User: The target is a YlxR domain-containing protein and the binder is a nanobody, each numbered sequentially.

Target: MRTCVGCRVRAADSELLRVVLVGGDVVPDPRRRMPGRGAWLHPDERCLAKAEKRRAFPRALRAGGAVGVDALRAVLAGGADTGGGIGAGSSRAVEGNRKQVDPS

Starting nanobody: EVQLVESGGGVVQPGRSLRLSCAASGFTSGRSTSHWVRQAPGKGLEWIGLIYQKGKTYYNPSLKSLVTISRDDSTNTLYLQMNSLRAEDTAIYYCAKIVIRRDSSGRRIFKLYWGKGTLVTVSS

A model of the two together, with the target as the first chain:
Amino acid sequence: MRTCVGCRVRAADSELLRVVLVGGDVVPDPRRRMPGRGAWLHPDERCLAKAEKRRAFPRALRAGGAVGVDALRAVLAGGADTGGGIGAGSSRAVEGNRKQVDPS
Amino acid sequence: EVQLVESGGGVVQPGRSLRLSCAASGFTSGRSTSHWVRQAPGKGLEWIGLIYQKGKTYYNPSLKSLVTISRDDSTNTLYLQMNSLRAEDTAIYYCAKIVIRRDSSGRRIFKLYWGKGTLVTVSS
């Protein structure tokens, strides 16, 4: 179990994206093998916004100052609004569907 | 049947350039980001950078002057251009995709797809 630095709710490790500091930017570490101090975040822009508002990343990652989150925001947005819905057209999608592709 | 396959690795001399490719298949969503990472012998993973929709890129600042990430959407191929290679750039290079989706309850989840890697050896 880990705590999301955005919403402060505990969740299973598998539900949270580990992030680390690379050159002043917060980047995802989905295999959890990048060196350095990590923080944990739901893969949801709402949790990113909460973490930004309370300046959680500099504290959690032991940064000496402000940190950039644009790379992480890009990961969470999946490339900006596509209109209508999130998680569009996923006839071959891996989560929430058949498991033909994910466990592989 | 989601696949990521890296290619273009091999032995190169110091100071030379190399372009790696990552062919992606089985992806139907535009809600993903594409990443390059590498692992030198005996080291942890090192993030190189990412590219997402509209071609915007973000790089590890320590590598920014040496690498360029690009993408060809018509062939679903991701590229890593590396210049002025040094012995410390010897590593297995991986491409990866992070896909954000909603599960059946509407909760945001992520899935990681990871290639097998391609070995780059910088040696005279």
């Amino acid at each position: 179990m880990r705590t999301c630095v955005g919403c402060r709710v505990r969740a299973a490790d598998s539900e949270l994206l580990r992030v680390v500091l690379v050159g002043g930017d917060v980047v995802p570490d989905p295999r959890r093998r990048m060196p350095g101090r990590g923080a944990w975040l739901h893969p949801d822009e709402r949790c990113l916004a909460k973490a930004e508002k309370r300046r959680a990343f500099p504290r959690a990652l032991r940064a000496g100052g402000a940190v950039g989150v644009d790379a992480l925001r890009a990961v969470l947005a999946g490339g900006a609004d596509t209109g209508g819905g999130i998680g569009a057209g996923s006839s071959r999608a891996v989560e929430g569907n058949r498991k033909q592709v994910d466990p592989s | 049947e989601v696949q990521l396959v890296e290619s273009g690795g091999g032995v190169v001399q110091p100071g030379r350039s190399l372009r790696l490719s990552c062919a992606a298949s089985g992806f139907t969503s535009g809600r993903s980001t594409s990443h390059w990472v590498r692992q030198a012998p005996g080291k942890g993973l090192e993030w190189i950078g990412l590219i997402y929709q509209k071609g915007k890129t973000y790089y590890n600042p320590s590598l920014k002057s040496l690498v360029t990430i690009s993408r060809d959407d018509s062939t679903n191929t991701l590229y890593l251009q590396m210049n002025s290679l040094r012995a410390e750039d010897t590593a297995i290079y991986y491409c990866a995709k992070i896909v954000i989706r909603r599960d059946s309850s509407g909760r945001r989840i992520f899935k990681l797809y990871w290639g097998k890697g391609t070995l780059v050896t910088v040696s005279s």

Model: All structures and binding effects here are predictions, and experiments might show otherwise.

User: What does Ile98→Phe do in the binder's CDR3?

Model: Predicted affinity falls sharply. Ile98 rests against target Pro28, Pro30 and Val75, whereas the mutant cannot be placed reliably. The ring is probably too bulky for this nonpolar patch.

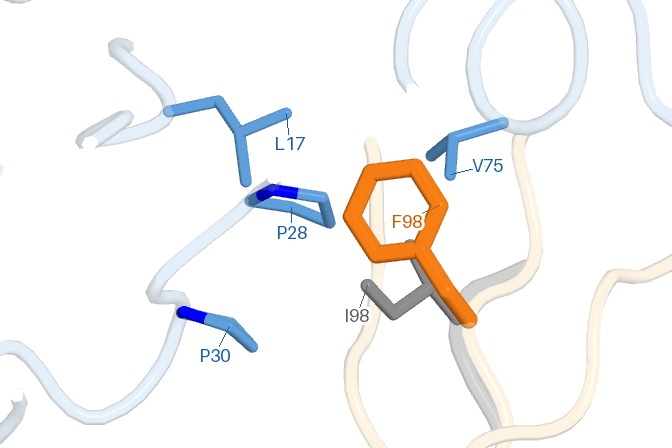
Ile98→Phe near target Pro28, Pro30 and Val75, with the old side chain gray, the new one orange and target residues blue. The close-ups each come from a single predicted structure, whose polar contacts are dashed; the description keeps to bonds found in a majority of the models.

User: And Tyr58→Asn in CDR2?

Model: This is expected to be a much weaker binder than the start. Tyr58 lies against Asp70, Ala71 and Ala74 on a target helix. With Asn the binding mode becomes uncertain, suggesting that a small amide cannot replace the ring's broad surface.

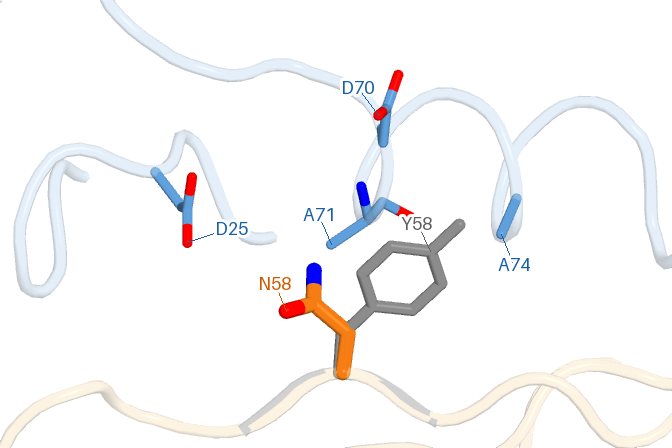
Tyr58→Asn beside target Asp70, Ala71 and Ala74.

User: What about Ile100→Trp in CDR3?

Model: The modelled interface deteriorates badly. Ile100 touches target Pro43 and Leu76, and no dependable arrangement emerges with Trp, whose indole may need too much room.

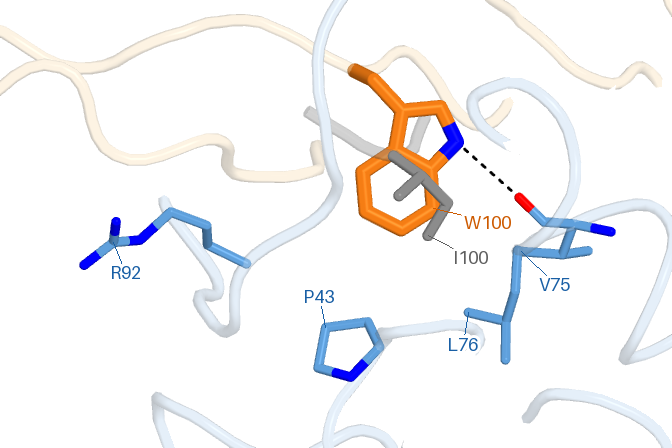
Ile100→Trp with target Pro43, Val75 and Leu76.

User: Suppose Tyr52→Asp and Tyr58→Asn come together in CDR2?

Model: That mutant is a far poorer predicted binder. Both tyrosines meet the target helix at Ala74, and without them the docking is unreliable. Asn58 alone is already very damaging, so this says little about Asp52.

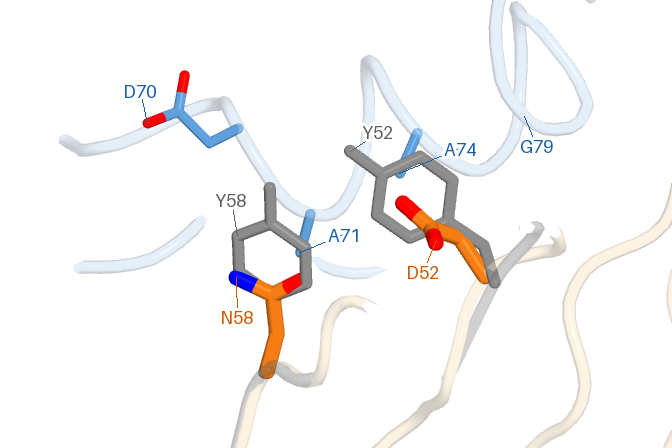
Tyr52→Asp and Tyr58→Asn near target Asp70, Ala71 and Ala74.

User: How does Tyr58→Phe fare?

Model: Predicted affinity rises, and this mutant replaces the start as the baseline. The binder shifts, but Phe still covers target Asp70, Ala71 and Ala74. The ring seems to be what matters, and shedding the hydroxyl may suit the nonpolar alanines.

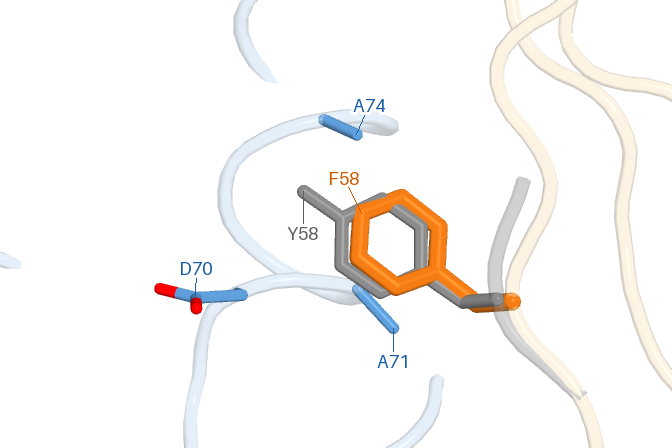
Tyr58→Phe beside target Asp70, Ala71 and Ala74.

User: From there, what does Leu50→Lys do in CDR2?

Model: It is expected to hurt severely. Leu50 only grazes target Ala71 and Val75, yet Lys leaves the binder without a convincing placement. Burying a charge beside these nonpolar residues is a likely cost.

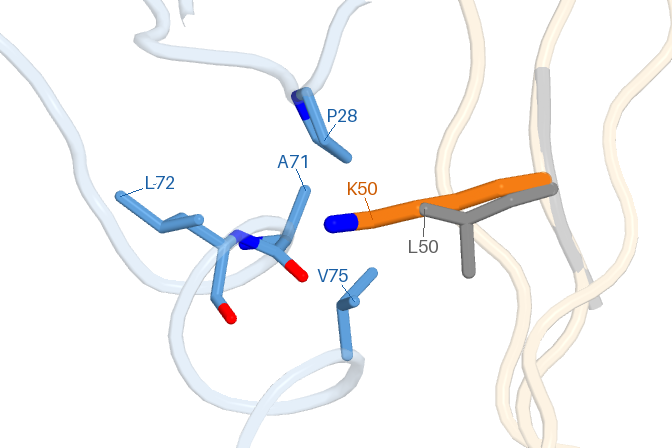
Leu50→Lys near target Ala71, Leu72 and Val75.

User: And Arg102→Ile in CDR3?

Model: Predicted affinity is about the same, so Arg stays. Neither side chain holds a lasting target contact, although the binder moves and its Ile100 leaves target Gly79.

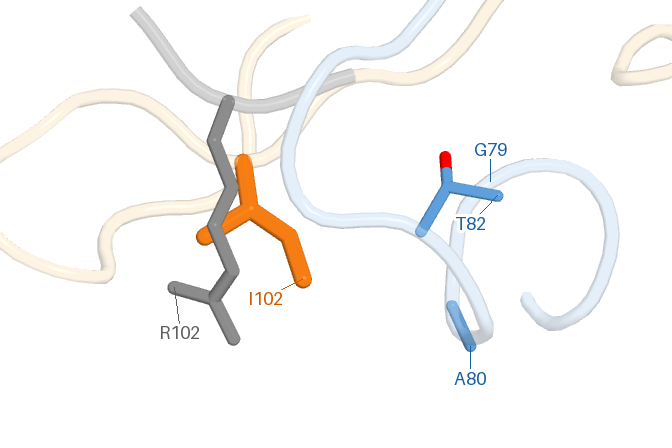
Arg102→Ile with target Gly79, Ala80 and Thr82.

User: What about His35→Val in CDR1 with Arg108→Thr in CDR3?

Model: The modelled interface is about as good, and the baseline stands. Val35 touches target Pro30 as His does, while Thr108 keeps target Pro43 but gives up Asp44 and Ala80. Binder Arg31 gains a hydrogen bond to the target's Ala77 backbone, as binder Ile98 and Ile100 lose some packing. These changes may offset each other.

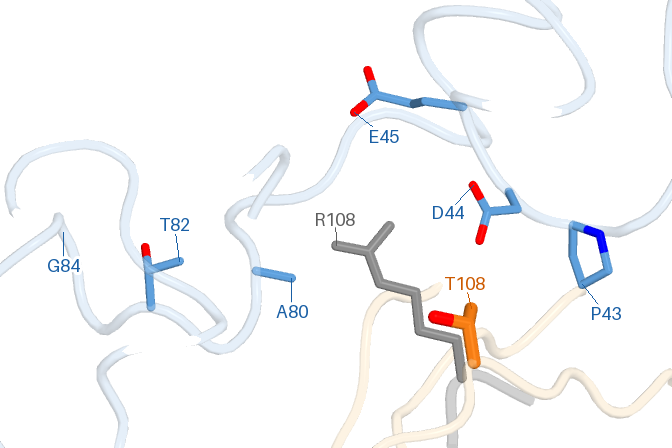
Arg108→Thr near target Pro43, Asp44 and Ala80.

User: And the binder's Arg31→Lys in CDR1, together with Ile98→Asn?

Model: Predicted affinity falls steeply. In the baseline, binder Arg31 touches target Gly78 and forms a salt bridge with Asp81, while Ile98 occupies its nonpolar patch. The mutant has no trustworthy fit. Lys keeps the charge, making polar Asn98 the likelier culprit, but neither substitution is isolated.

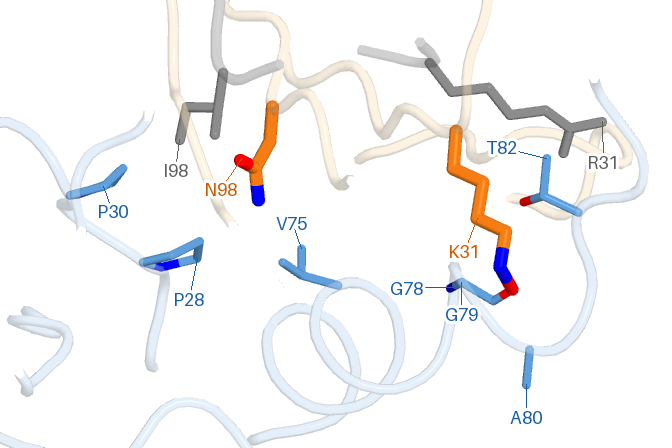
Arg31→Lys and Ile98→Asn with target Pro28, Pro30, Val75 and Gly78.

User: What happens with Phe110→Tyr in CDR3?

Model: It is a poorer predicted binder. Phe110 nestles against target Ser14, Glu15, Leu16, Leu17 and Pro43. Tyr loses Ser14 and adds hydrogen bonds to target Arg32 and the Leu16 backbone. These may not repay the cost of stripping water from the hydroxyl and shifting the binder.

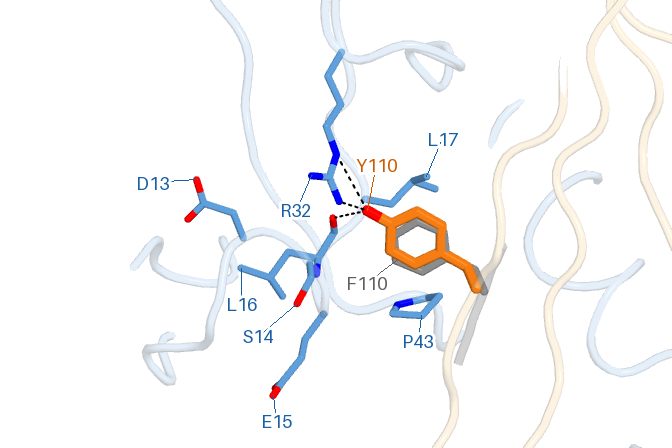
Phe110→Tyr among target Leu16, Leu17, Arg32 and Pro43.

User: How about Tyr52→Asp with Lys111→Ser in CDR3?

Model: The modelled interface improves, and both join the baseline. Tyr52 reaches target Ala74, Ala77 and Gly78, whereas Asp keeps only Ala74. Lys111 has no stable partner, and Ser merely brushes target Arg98. The binder repositions, but the contacts do not explain the gain, and neither substitution can take sole credit.

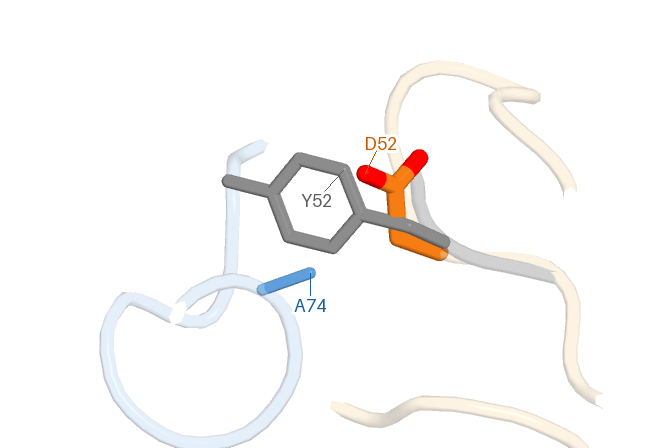
Tyr52→Asp beside target Ala74.

User: What do Gly30→Trp in CDR1 and Leu50→Met do?

Model: Predicted affinity hardly moves, so neither is kept. Gly30 skims target Ile86 and Gly87, while Trp leans on Ser91. Met50 sits more firmly than Leu against target Ala71 and Val75, with no evident net benefit.

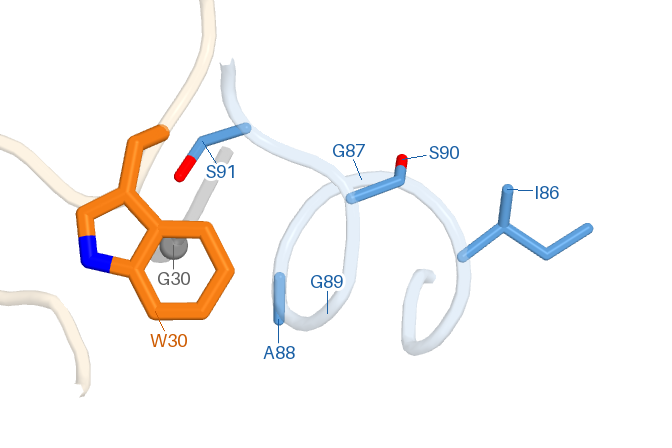
Gly30→Trp near target Ile86, Gly87 and Ser91.

User: And Ser32→Thr in CDR1 with Arg102→Lys?

Model: This is an equivalent predicted binder, leaving the baseline unchanged. Neither Ser32 nor Thr engages the target steadily, and position 102 trades a glancing touch on target Ser91 for contact with Ala80. Both substitutions are conservative, which may explain the tolerance.

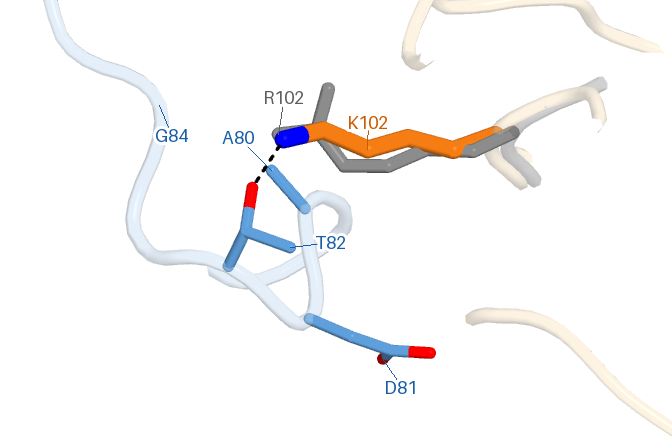
Arg102→Lys with target Ala80, Asp81 and Thr82.

User: What about Leu112→Asp in CDR3?

Model: It is expected to be a stronger binder and becomes the baseline. Leu112 contacts target Pro30 and Arg32, while Asp retains only Pro30. As the binder resettles, its Leu45 leaves target Arg31 and forms a backbone-to-backbone hydrogen bond with Arg33. Binder His35 and Val37 move from target Pro30 to Pro28 and Met34, respectively. A negative charge may suit this arginine-rich target loop, though Asp112 shows no salt bridge.

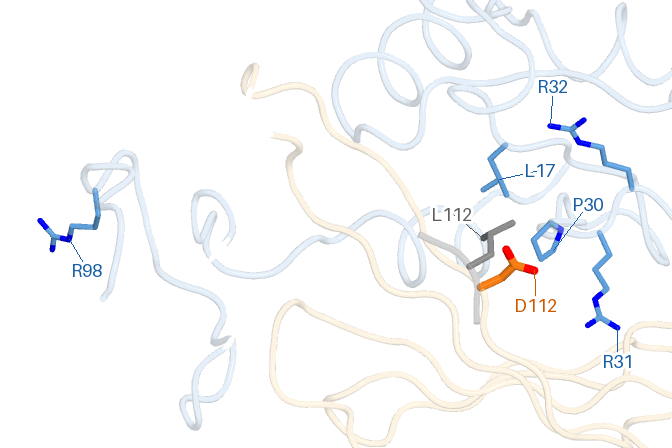
Leu112→Asp near target Pro30, Arg31 and Arg32.

User: How does Leu50→Val fare alongside Ile109→Glu in CDR3?

Model: Predicted affinity holds roughly level, and neither is adopted. Leu50 rests on target Ala71, while the shorter Val only brushes Ala71 and Val75. Binder Trp47 gains contact with Ala71, perhaps compensating, and binder His35 leaves target Pro28. Position 109 scarcely reaches target Pro43 with either side chain.

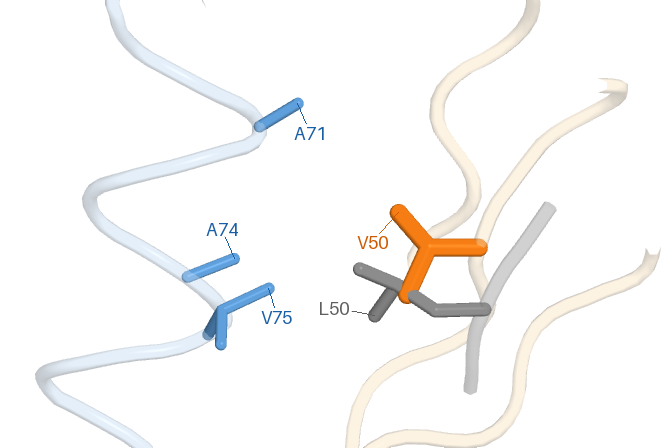
Leu50→Val beside target Ala71, Ala74 and Val75.

User: Then Tyr59→Ala in CDR2 with Asp112→Asn?

Model: The pair is expected to hurt. Ala59 loses the tyrosine's faint touch on target Asp25. Asn112 stays on target Pro30 and adds a hydrogen bond to its backbone, but binder Leu45 loses its bond to target Arg33. Removing the charge could be responsible, although so could removing the ring.

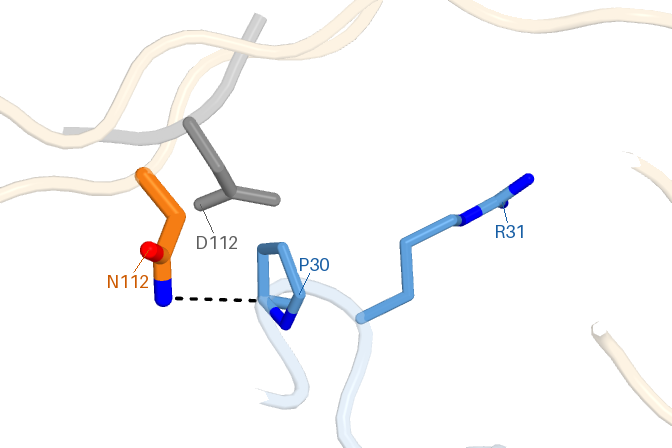
Asp112→Asn near target Pro30 and Arg31.

User: And Lys54→Val in CDR2?

Model: It is expected to make little difference, so Lys stays. The binder shifts, but neither side chain has a consistent target partner.

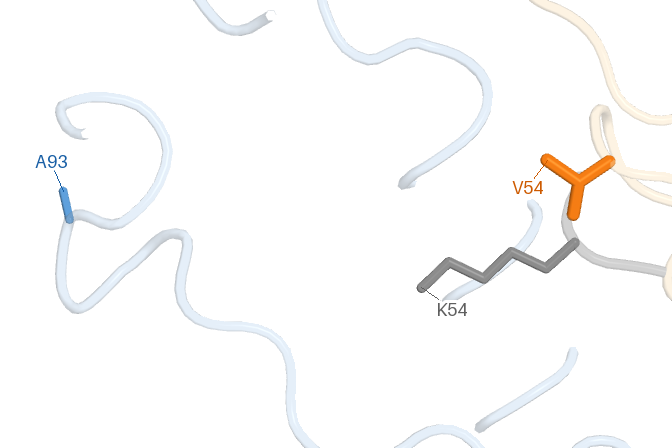
Lys54→Val with target Ala93.

User: Which design ranks highest overall?

Model: The one carrying Tyr52→Asp, Tyr58→Phe, Lys111→Ser and Leu112→Asp. It is a far better predicted binder than the start, with a confidently modelled interface.

Its sequence: EVQLVESGGGVVQPGRSLRLSCAASGFTSGRSTSHWVRQAPGKGLEWIGLIDQKGKTFYNPSLKSLVTISRDDSTNTLYLQMNSLRAEDTAIYYCAKIVIRRDSSGRRIFSDYWGKGTLVTVSS

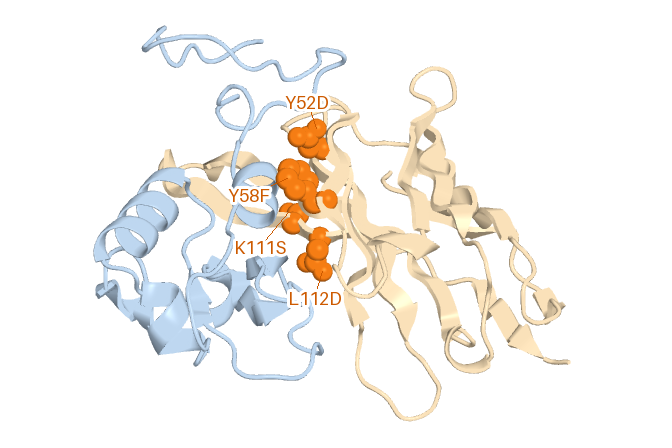
The whole final complex, with the target pale blue, the binder pale orange and side chains that differ from the start as orange spheres.

User: What does this target want from a binder?

Model: The predictions favor a closely fitted, largely nonpolar interface. Binder positions 98 and 100 suit aliphatic isoleucines, the first against target Pro28, Pro30 and Val75, the second against Leu76. Positions 58 and 110 prefer Phe to Tyr, covering the target helix at Ala71 and Ala74 and the patch around Leu17 and Pro43, respectively. Position 50 appears to accept Leu, Met or Val. Framework Val37, Leu45 and Trp47 extend the contact, while binder Arg31 bonds to the target's Ala77 backbone and binder Arg107 pairs with target Glu15.

The predictions also favor Asp112 beside the target's arginine-rich loop, and Asp52 together with Ser111. They argue against bulky rings at 98 or 100, Asn at 58, Lys at 50 and, less certainly, a polar side chain at 98.